# Reading the interface of a two-helix minibinder on an AtuA-like ferredoxin-fold domain

The target is a bacterial AtuA-like ferredoxin-fold domain-containing protein, possibly one domain of a longer chain. The binder is a 68-residue minibinder. All structures here are models, and all binding outcomes are predictions computed from those modelled complexes; nothing was measured.

Target: MPNASEVWEVLPLYRVVQARSGDKGDAVDISVFSPNKEVHEALRVELTPERVKAHFGDYVKGSVSRFEVPNLFAFKFVCKDALGGGGAGSLRSDNLGKSFSANLLRMSVNLPVKFASQSKIFSR

Starting design: PRREYTEEEQYEFEQQVLEEFYKAEERIRKRWEEKYGPLTPELEDEMDDEIDDARLDIIWEWVNMLTQ

The predicted pose of the binder on its target:
């Protein structure tokens, strides 16, 4: 009997993870929280700084750096020259930090479909 | 970022985070029960949403502290 392959689908991040963001001057930090190590490790591959920068396009004119907090299954993206303090109307709301994290959660990544049927909250 | 924690370090850290979760949940539940008395299912759902937000804020604070 052959081993069953894990089913992968293109899933929006909001099905799988949670996020928070805040601003510091002309930078925005976006933290992405996976519920467990398996999700975190898959996103290490799928959620790269290059893909995040591409997702935001003109809203982030500077670099995107990724930091990892593996013991909390989290990534922190620091996005330089983000239009939170400047010109992008849809992302200049009074809740700028919330706007960036909510926007990132719409990004799609290729993940095992089972990740969308589990808790998104950090668990042991 | 730090190097990966040993299993013992990870366990101890998880217990610390879970303790913070528990304290926040107790505070929130006590406040809701004082305000509403016995909770309907709809009110319990709203309380659970607040608890989930508090848990996420705890994790977010840890991430910010660990990535200074």
């Amino acid at each position: 009997m052959p081993n069953a392959s894990e089913v992968w689908e293109v899933l929006p991040l909001y099905r799988v993870v949670q996020a928070r963001s805040g601003d510091k001057g002309d930078a925005v930090d976006i933290s992405v929280f996976s519920p467990n190590k398996e999700v975190h490790e898959a996103l290490r591959v799928e959620l790269t700084p290059e893909r995040v920068k591409a997702h935001f396009g003109d809203y982030v004119k500077g670099s995107v750096s990724r930091f990892e907090v593996p013991n909390l299954f989290a990534f922190k993206f620091v996005c330089k020259d983000a239009l939170g303090g400047g010109g992008a109307g849809s992302l200049r709301s009074d809740n700028l930090g919330k706007s960036f994290s909510a926007n990132l959660l719409r990004m799609s990544v290729n993940l095992p479909v089972k990740f969308a049927s589990q808790s998104k909250i950090f668990s042991r | 970022p730090r190097r990966e924690y040993t299993e013992e370090e990870q366990y101890e850290f998880e217990q610390q985070v879970l303790e913070e979760f528990y304290k926040a949940e107790e505070r929130i539940r006590k406040r809701w029960e004082e305000k509403y008395g016995p909770l309907t299912p709809e009110l319990e759902d709203e309380m659970d949403d607040e608890i989930d937000d508090a848990r996420l804020d705890i994790i977010w604070e840890w991430v910010n502290m660990l990535t200074q």

## The starting pose

Two binder helices lay across the target. Helix 2 covered the strands: Leu56, Ile59, Trp60 and Val63 gathered around the target's Phe33, while Asp53 and Asp57 formed salt bridges with the target's Arg20. Near the end of that helix, Asn64 and Thr67 hydrogen-bonded to the target's Lys76.

Helix 1 ran past the target's short helix at Asn71 and Leu72, touched by Gln10 and Phe13, and reached the target's C-terminal tail, where Leu18 met Arg124 and Phe21 met Phe122. Glu14, between them, made only glancing contact.

## Helix 2 over the strands

The first design carried E14D on helix 1 and L56M on helix 2. Seemingly, this variant's predicted affinity for the target was about the same as that of the running best, here the starting design, which stayed in place. Asp14 gained a hydrogen bond to the target's Asn71 and a salt bridge with its Arg124, but the binder's Asp53 lost its salt bridge with the target's Arg20. Met56 kept Leu56's contacts with the target's Gln18, Arg20 and Phe33, plausibly because both side chains are flexible and greasy.

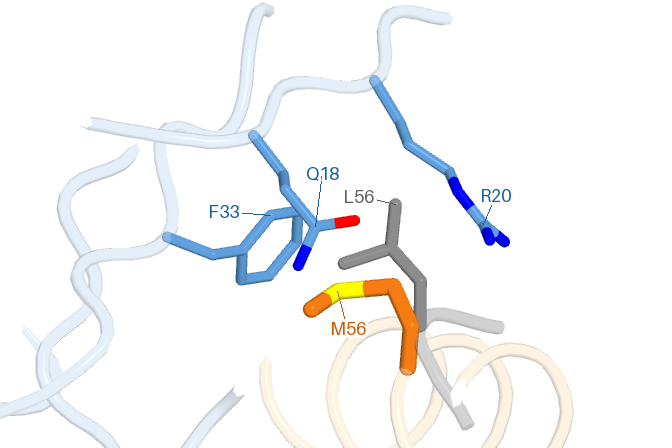
Modelled close-up of L56M, with the old side chain in gray, the new one in orange and the target's Gln18, Arg20 and Phe33 in blue. Only one of the repeated predictions is pictured each time, with dashes for its possible hydrogen bonds; a bond that most other predictions lack is treated as absent in the text.

Next came I59F with T67S, both on helix 2. Of the two, the running best was predicted to be much the better binder, so neither mutation was kept. Phe59 still touched the target's Phe33, Leu72 and Phe122, and added Ile121, but the whole pose shifted. Ser67 lost the hydrogen bond to the target's Lys76 that Thr67 had made. The larger, rigid aromatic ring may have fitted poorly in Ile59's place, though the pair can't be separated here.

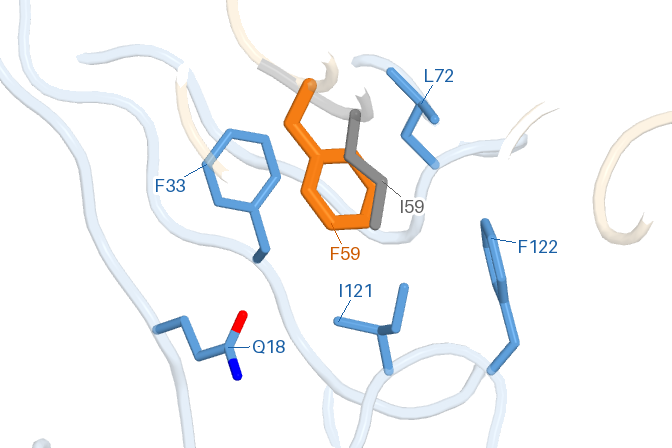
Close-up of I59F near the target's Gln18, Phe33, Leu72, Ile121 and Phe122.

I59F then appeared with R55I, one turn earlier on helix 2. Binding-wise, this variant was predicted to be severely impaired, and the running best stayed the starting design. Arg55 had only brushed the target's Ile121, while Ile59 had sat among the target's Phe33, Leu72 and Phe122. The model gave no trustworthy placement for the variant, so its contacts can't explain the result.

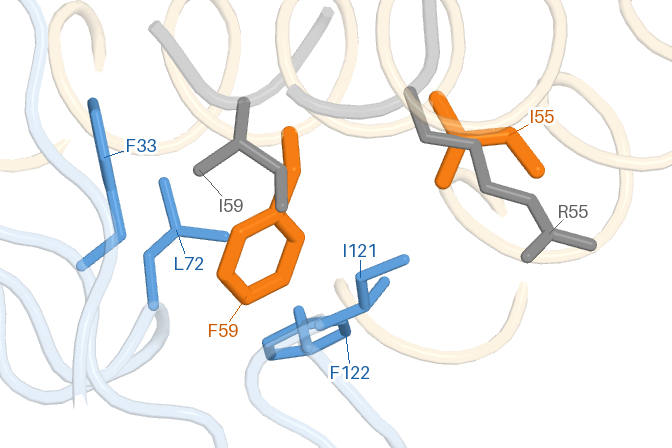
Close-up of I59F and R55I, with the variant laid onto the earlier design's pose, near the target's Phe33, Leu72, Ile121 and Phe122.

The following design paired F21S on helix 1 with L66F near the end of helix 2. There is reason to expect that F21S plus L66F makes binding to the target much weaker, and the prediction left the running best unchanged. Phe66 kept Leu66's contact with the target's Val69. Ser21, however, had no steady partner where Phe21 had covered the target's Phe122. Losing that aromatic surface is a likely contributor, but L66F can't be cleared.

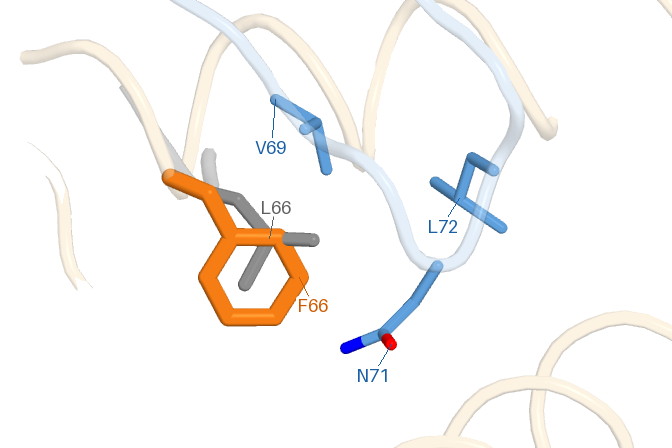
Close-up of L66F near the target's Val69, Asn71 and Leu72.

## Position 14, between Asn71 and the tail

This design changed both helices, with E14R and D52N. Seemingly, the variant's predicted affinity for the target was higher than that of the running best, and both mutations were carried forward. Arg14's side chain hydrogen-bonded to the backbone of the target's Asn71 and lay against its Phe73 and Phe122, where Glu14 had only grazed the tail. Asn52 exchanged Asp52's contact with the target's Ile121 for a hydrogen bond to its Gln18. The long arginine probably suits this mix of polar backbone and aromatic rings, although the gain belongs to the pair.

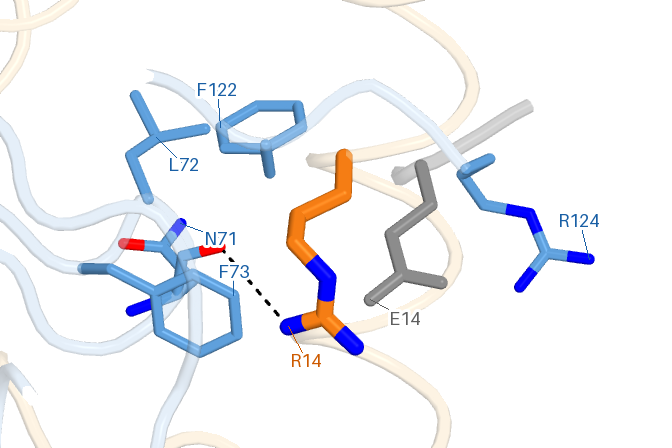
Close-up of E14R near the target's Asn71, Leu72, Phe73, Phe122 and Arg124.

On that new background came L56S and V63L, both on helix 2. Of the two, the running best was predicted to be the better binder. Ser56 lost Leu56's contacts with the target's Gln18 and Phe33, gaining a hydrogen bond to its Arg20 and a touch on its Ile121. Leu63 reached the target's Ser31, Val69, Ala74 and Lys76, but no longer its Phe33. A small polar serine probably gives Phe33 too little greasy cover, yet the effect of V63L remains mixed in.

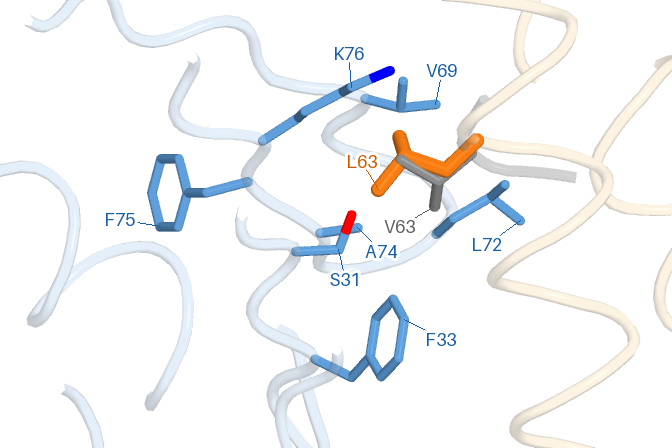
Close-up of V63L near the target's Ser31, Phe33, Val69, Leu72, Ala74, Phe75 and Lys76.

R14Q and V17L followed, neighbours on helix 1. Binding-wise, this variant was predicted to be impaired, so Arg14 and Val17 stayed. Gln14 kept the hydrogen bond to the backbone of the target's Asn71 but dropped the contact with its Phe73. Leu17 held on to the target's Phe122 and lost its Leu72. Glutamine's shorter, uncharged side chain may cover less here, though V17L could share the blame.

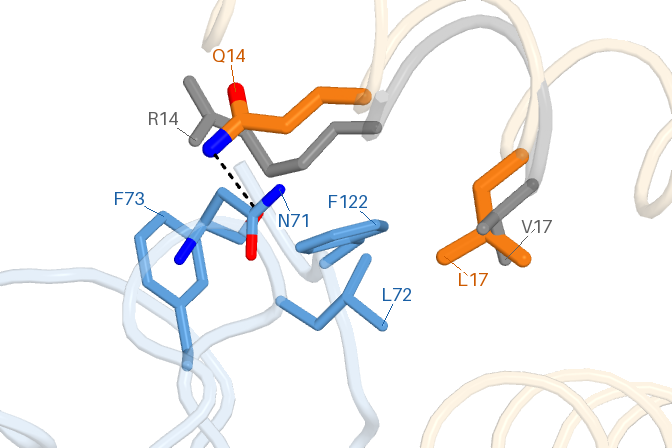
Close-up of R14Q and V17L near the target's Asn71, Leu72, Phe73 and Phe122.

The next design combined D53E and L66K on helix 2. There is reason to expect that the combination makes binding to the target weaker, and the running best was retained on that prediction. Glu53 preserved the salt bridge with the target's Arg20, and Lys66 still lay against its Val69. Meanwhile, the binder's Trp60 lost contacts with the target's Gly22, Asp29 and Ser31. A charged lysine is a doubtful partner for a greasy valine, but the pairing leaves that unproven.

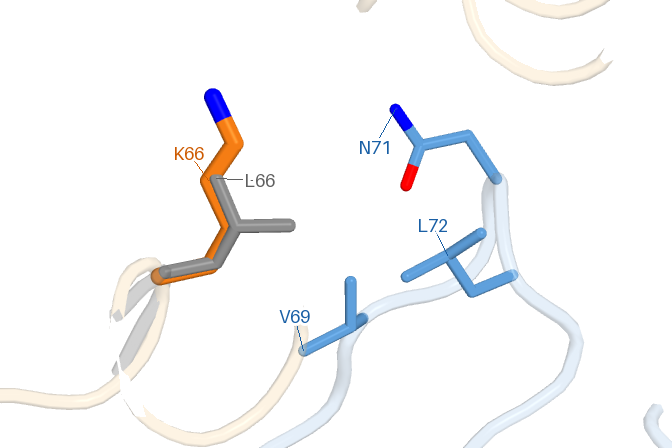
Close-up of L66K near the target's Val69, Asn71 and Leu72.

R14I was then tried alongside D57Q. Seemingly, the variant's predicted affinity for the target was far lower than that of the running best, which kept Arg14 and Asp57. Ile14 only skimmed the target's Asn71 and Phe122, without Arg14's hydrogen bond. Gln57 hydrogen-bonded to the target's Arg20 but could not form Asp57's salt bridge. Both changes removed a charged side chain that had been well used, a reasonable explanation for the pair's large drop.

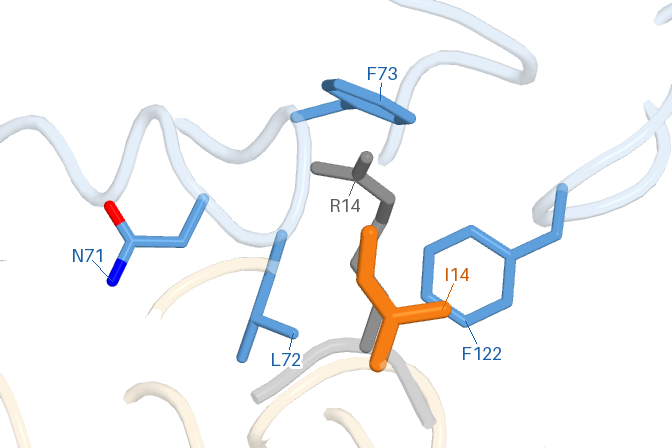
Close-up of R14I near the target's Asn71, Leu72, Phe73 and Phe122.

## Leu18 and the target's C-terminal tail

L56M returned on the new background, this time with Q10E on helix 1. Of the two, neither was predicted to be the better binder, and the running best stayed as it was. Glu10 kept Gln10's contact with the target's Asn71. Met56 stayed on the target's Gln18 and Phe33 and also touched its Arg20. As before, methionine seems to be a fair stand-in for leucine at position 56.

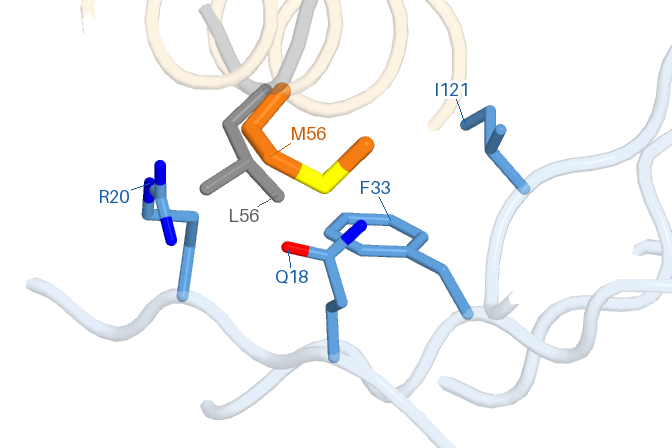
Close-up of L56M near the target's Gln18, Arg20, Phe33 and Ile121.

The next pair was L18M on helix 1 and N52Q on helix 2. Binding-wise, the variant was predicted to be impaired, and both original residues were kept. Leu18 had touched the target's Phe122, Ser123 and Arg124; Met18 held only Phe122. Gln52 merely grazed the target's Gln18, where Asn52 had hydrogen-bonded. The extra length of glutamine may have spoiled that bond, but either mutation could have driven the loss.

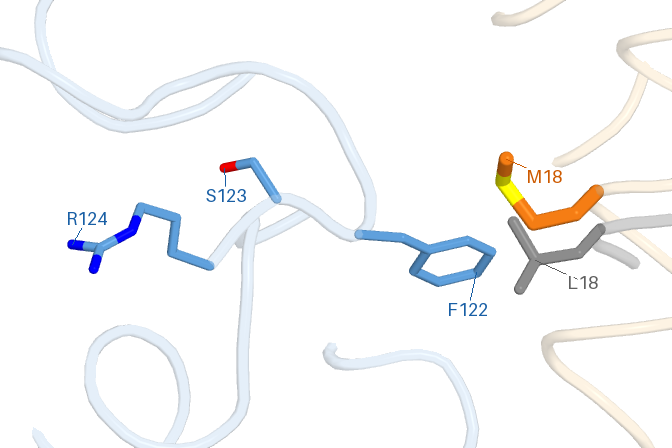
Close-up of L18M near the target's Phe122, Ser123 and Arg124.

R14Q came back with I59F, one mutation on each helix. There is reason to expect that this pair makes binding to the target much weaker, and the prediction kept it out of the running best. Gln14 again held the backbone of the target's Asn71 but lost its Phe73 and Phe122. Phe59 sat on the target's Phe33, Leu72 and Phe122, so lost contact at position 59 hardly accounts for the result. The bulk of the aromatic ring remains the likelier problem there.

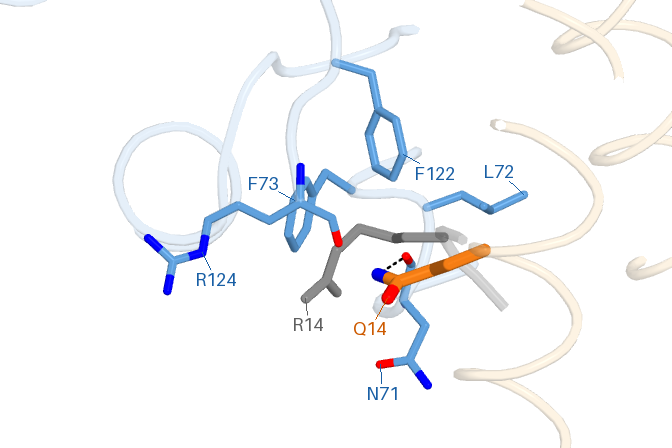
Close-up of R14Q near the target's Asn71, Leu72, Phe73, Phe122 and Arg124.

L18V was paired with D57R on helix 2. Seemingly, the variant's predicted affinity for the target was lower than that of the running best, so neither mutation was adopted. Val18 kept the target's Phe122 and Ser123 but not its Arg124. Arg57 replaced a salt bridge with the target's Arg20 by two positive charges side by side. That repulsion is a plausible cost, with L18V's share unknown.

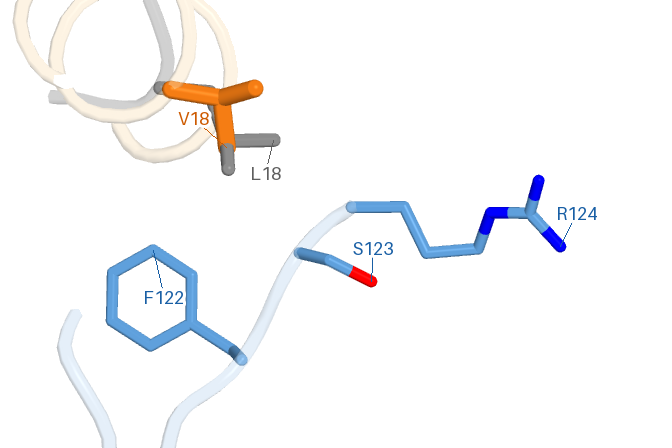
Close-up of L18V near the target's Phe122, Ser123 and Arg124.

V17L reappeared with L18F, adjacent on helix 1. Of the two, the running best was predicted to be the better binder. Leu17 again lost the target's Leu72 while keeping its Phe122, and Phe18 gave up the target's Ser123 and Arg124. Adding size at both positions narrowed the contact instead of widening it, perhaps because the space along the tail is limited.

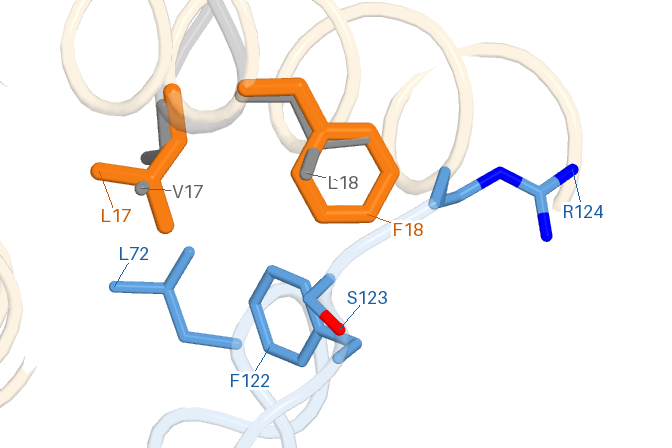
Close-up of L18F and V17L near the target's Leu72, Phe122, Ser123 and Arg124.

R14H joined I59F in the next design. Binding-wise, the variant was predicted to be severely impaired, and the running best was unchanged. His14 still hydrogen-bonded to the backbone of the target's Asn71, but left its Phe73 and Phe122 uncovered. Phe59 once more found the target's Phe33, Leu72 and Phe122. Histidine's shorter reach may have hurt, though I59F clouds the comparison.

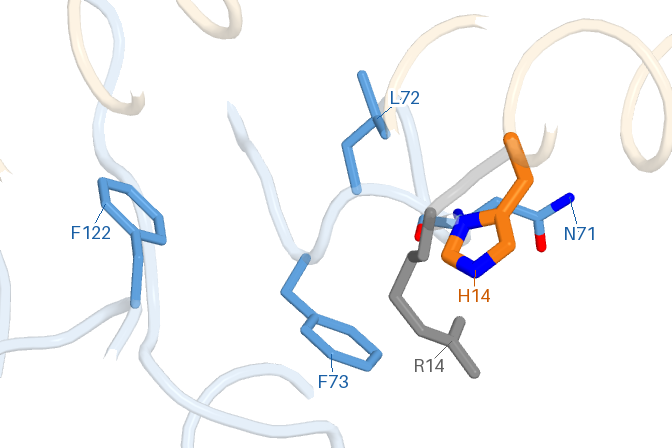
Close-up of R14H near the target's Asn71, Leu72, Phe73 and Phe122.

L18W was combined with N52S. There is reason to expect that this combination makes binding to the target weaker, and the running best kept Leu18 and Asn52 on that prediction. Trp18 retained all of Leu18's contacts, added the target's Ile121 and hydrogen-bonded to the backbone of its Phe122. Ser52, by contrast, lost the hydrogen bond to the target's Gln18 and touched nothing steadily. The shorter serine offers one possible reason; the contacts at position 18 alone don't explain the result.

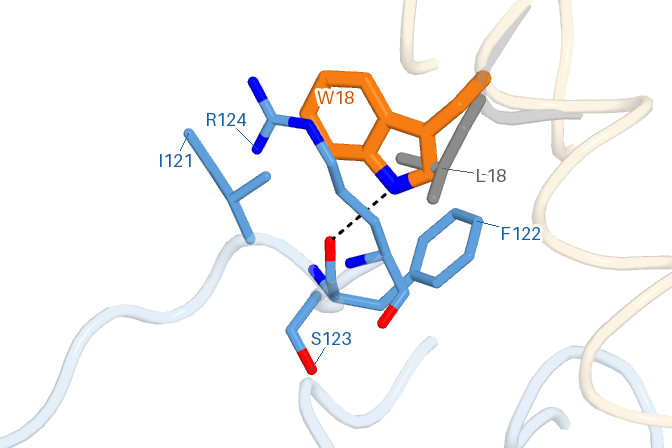
Close-up of L18W near the target's Ile121, Phe122, Ser123 and Arg124.

## The outer stretches of both helices

Y22D on helix 1 was tried with L66I on helix 2. Seemingly, the variant's predicted affinity for the target was about the same as that of the running best, which therefore stayed. Asp22 formed a salt bridge with the target's Arg124, where Tyr22 had only brushed its Ser123. Ile66 kept the contact with the target's Val69, as expected of a greasy residue of similar size. Elsewhere, the binder's Glu7 lost its salt bridge with the target's Lys37, which may have offset the new one.

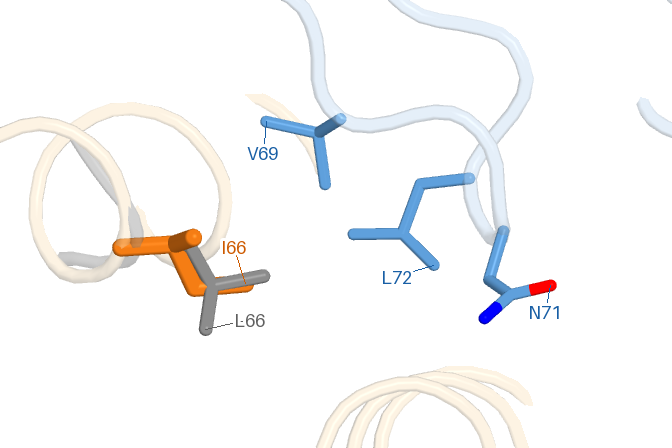
Close-up of L66I near the target's Val69, Asn71 and Leu72.

The next design changed the start of the binder, with R2P in the loop and Q10L on helix 1. Of the two, the variant was predicted to be the better binder, and it became the running best with both mutations. Pro2 settled against the target's Phe67, where Arg2 had found nothing steady. Leu10 touched the target's Pro70 as well as its Asn71, with a hydrogen bond from Leu10's own backbone to Asn71. More greasy surface near Phe67 and Pro70 probably helped, but the two mutations can't be ranked.

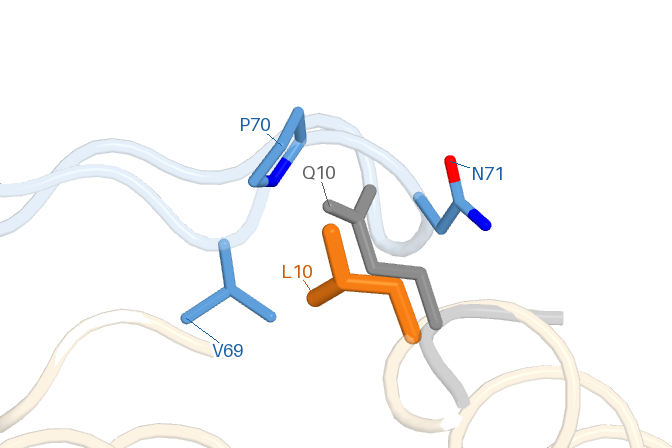
Close-up of Q10L near the target's Val69, Pro70 and Asn71, with the old binder laid onto the new pose.

V17E on helix 1 and N64G on helix 2 came together after that. Binding-wise, the variant was predicted to be severely impaired, and neither mutation was kept. Glu17 stayed against the target's Leu72, and Gly64 kept only a faint touch on its Lys76. Nearby, the binder's Arg14 and Leu18 both lost the target's Phe122. A negative charge beside greasy Leu72 is a poor match and may explain part of the drop.

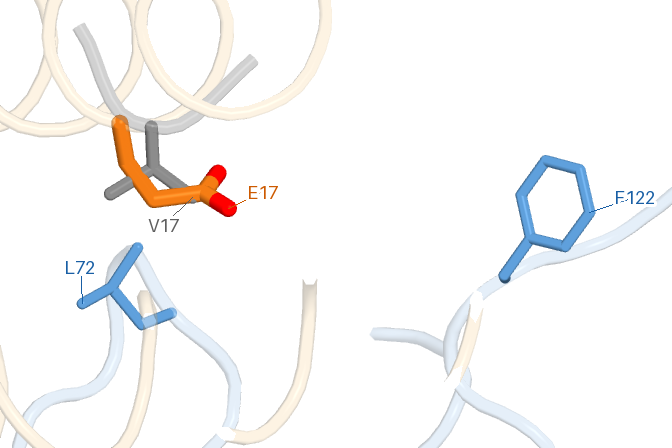
Close-up of V17E near the target's Leu72 and Phe122.

## The best design and what this target wants

The overall best was the design carrying R2P, Q10L, E14R and D52N, predicted to bind far better than the starting design.

Final design: PPREYTEEELYEFRQQVLEEFYKAEERIRKRWEEKYGPLTPELEDEMDDEINDARLDIIWEWVNMLTQ

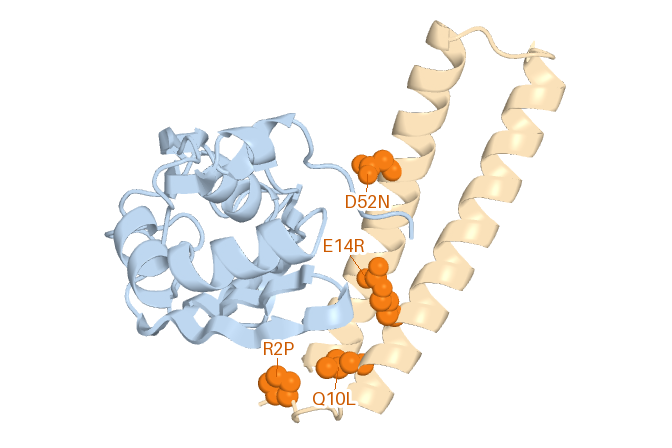
The whole final complex, with the target in pale blue, the binder in pale orange and the side chains that differ from the start as orange spheres.

The predictions favor a greasy core on helix 2. Ile59 sits among the target's Phe33, Leu72 and Phe122, and phenylalanine there accompanied a large predicted loss in every pairing tried. Position 56 accepts leucine or methionine over Phe33; serine is doubtful. Position 66 wants a greasy side chain against the target's Val69, with leucine and isoleucine predicted to be about equal, while the lysine and phenylalanine results were clouded by their partners.

Around that core, the target's Arg20 calls for negative charge. Asp53 and Asp57 supply it at the start, and Asp57 still does in the final model. Replacing Asp57 with glutamine or arginine went with weaker predicted binding, though never alone.

On helix 1, position 14 favors arginine, which can hold the backbone of the target's Asn71 while covering its Phe73 and Phe122. Leucine is the safest choice at 18, since methionine, valine, phenylalanine and tryptophan all came with predicted losses, each alongside another mutation. Valine is likewise preferred at 17, and a charge there looks risky. Near the target's Phe67 and Pro70, Pro2 and Leu10 look useful as a pair. At position 52, asparagine suits the target's Gln18 better than glutamine or serine appeared to.

The broader lesson is that more contacts didn't guarantee a better prediction: Trp18 and Phe59 both touched plenty. Fit and matching chemistry seem to matter more, and mutations tested only in pairs deserve a test on their own.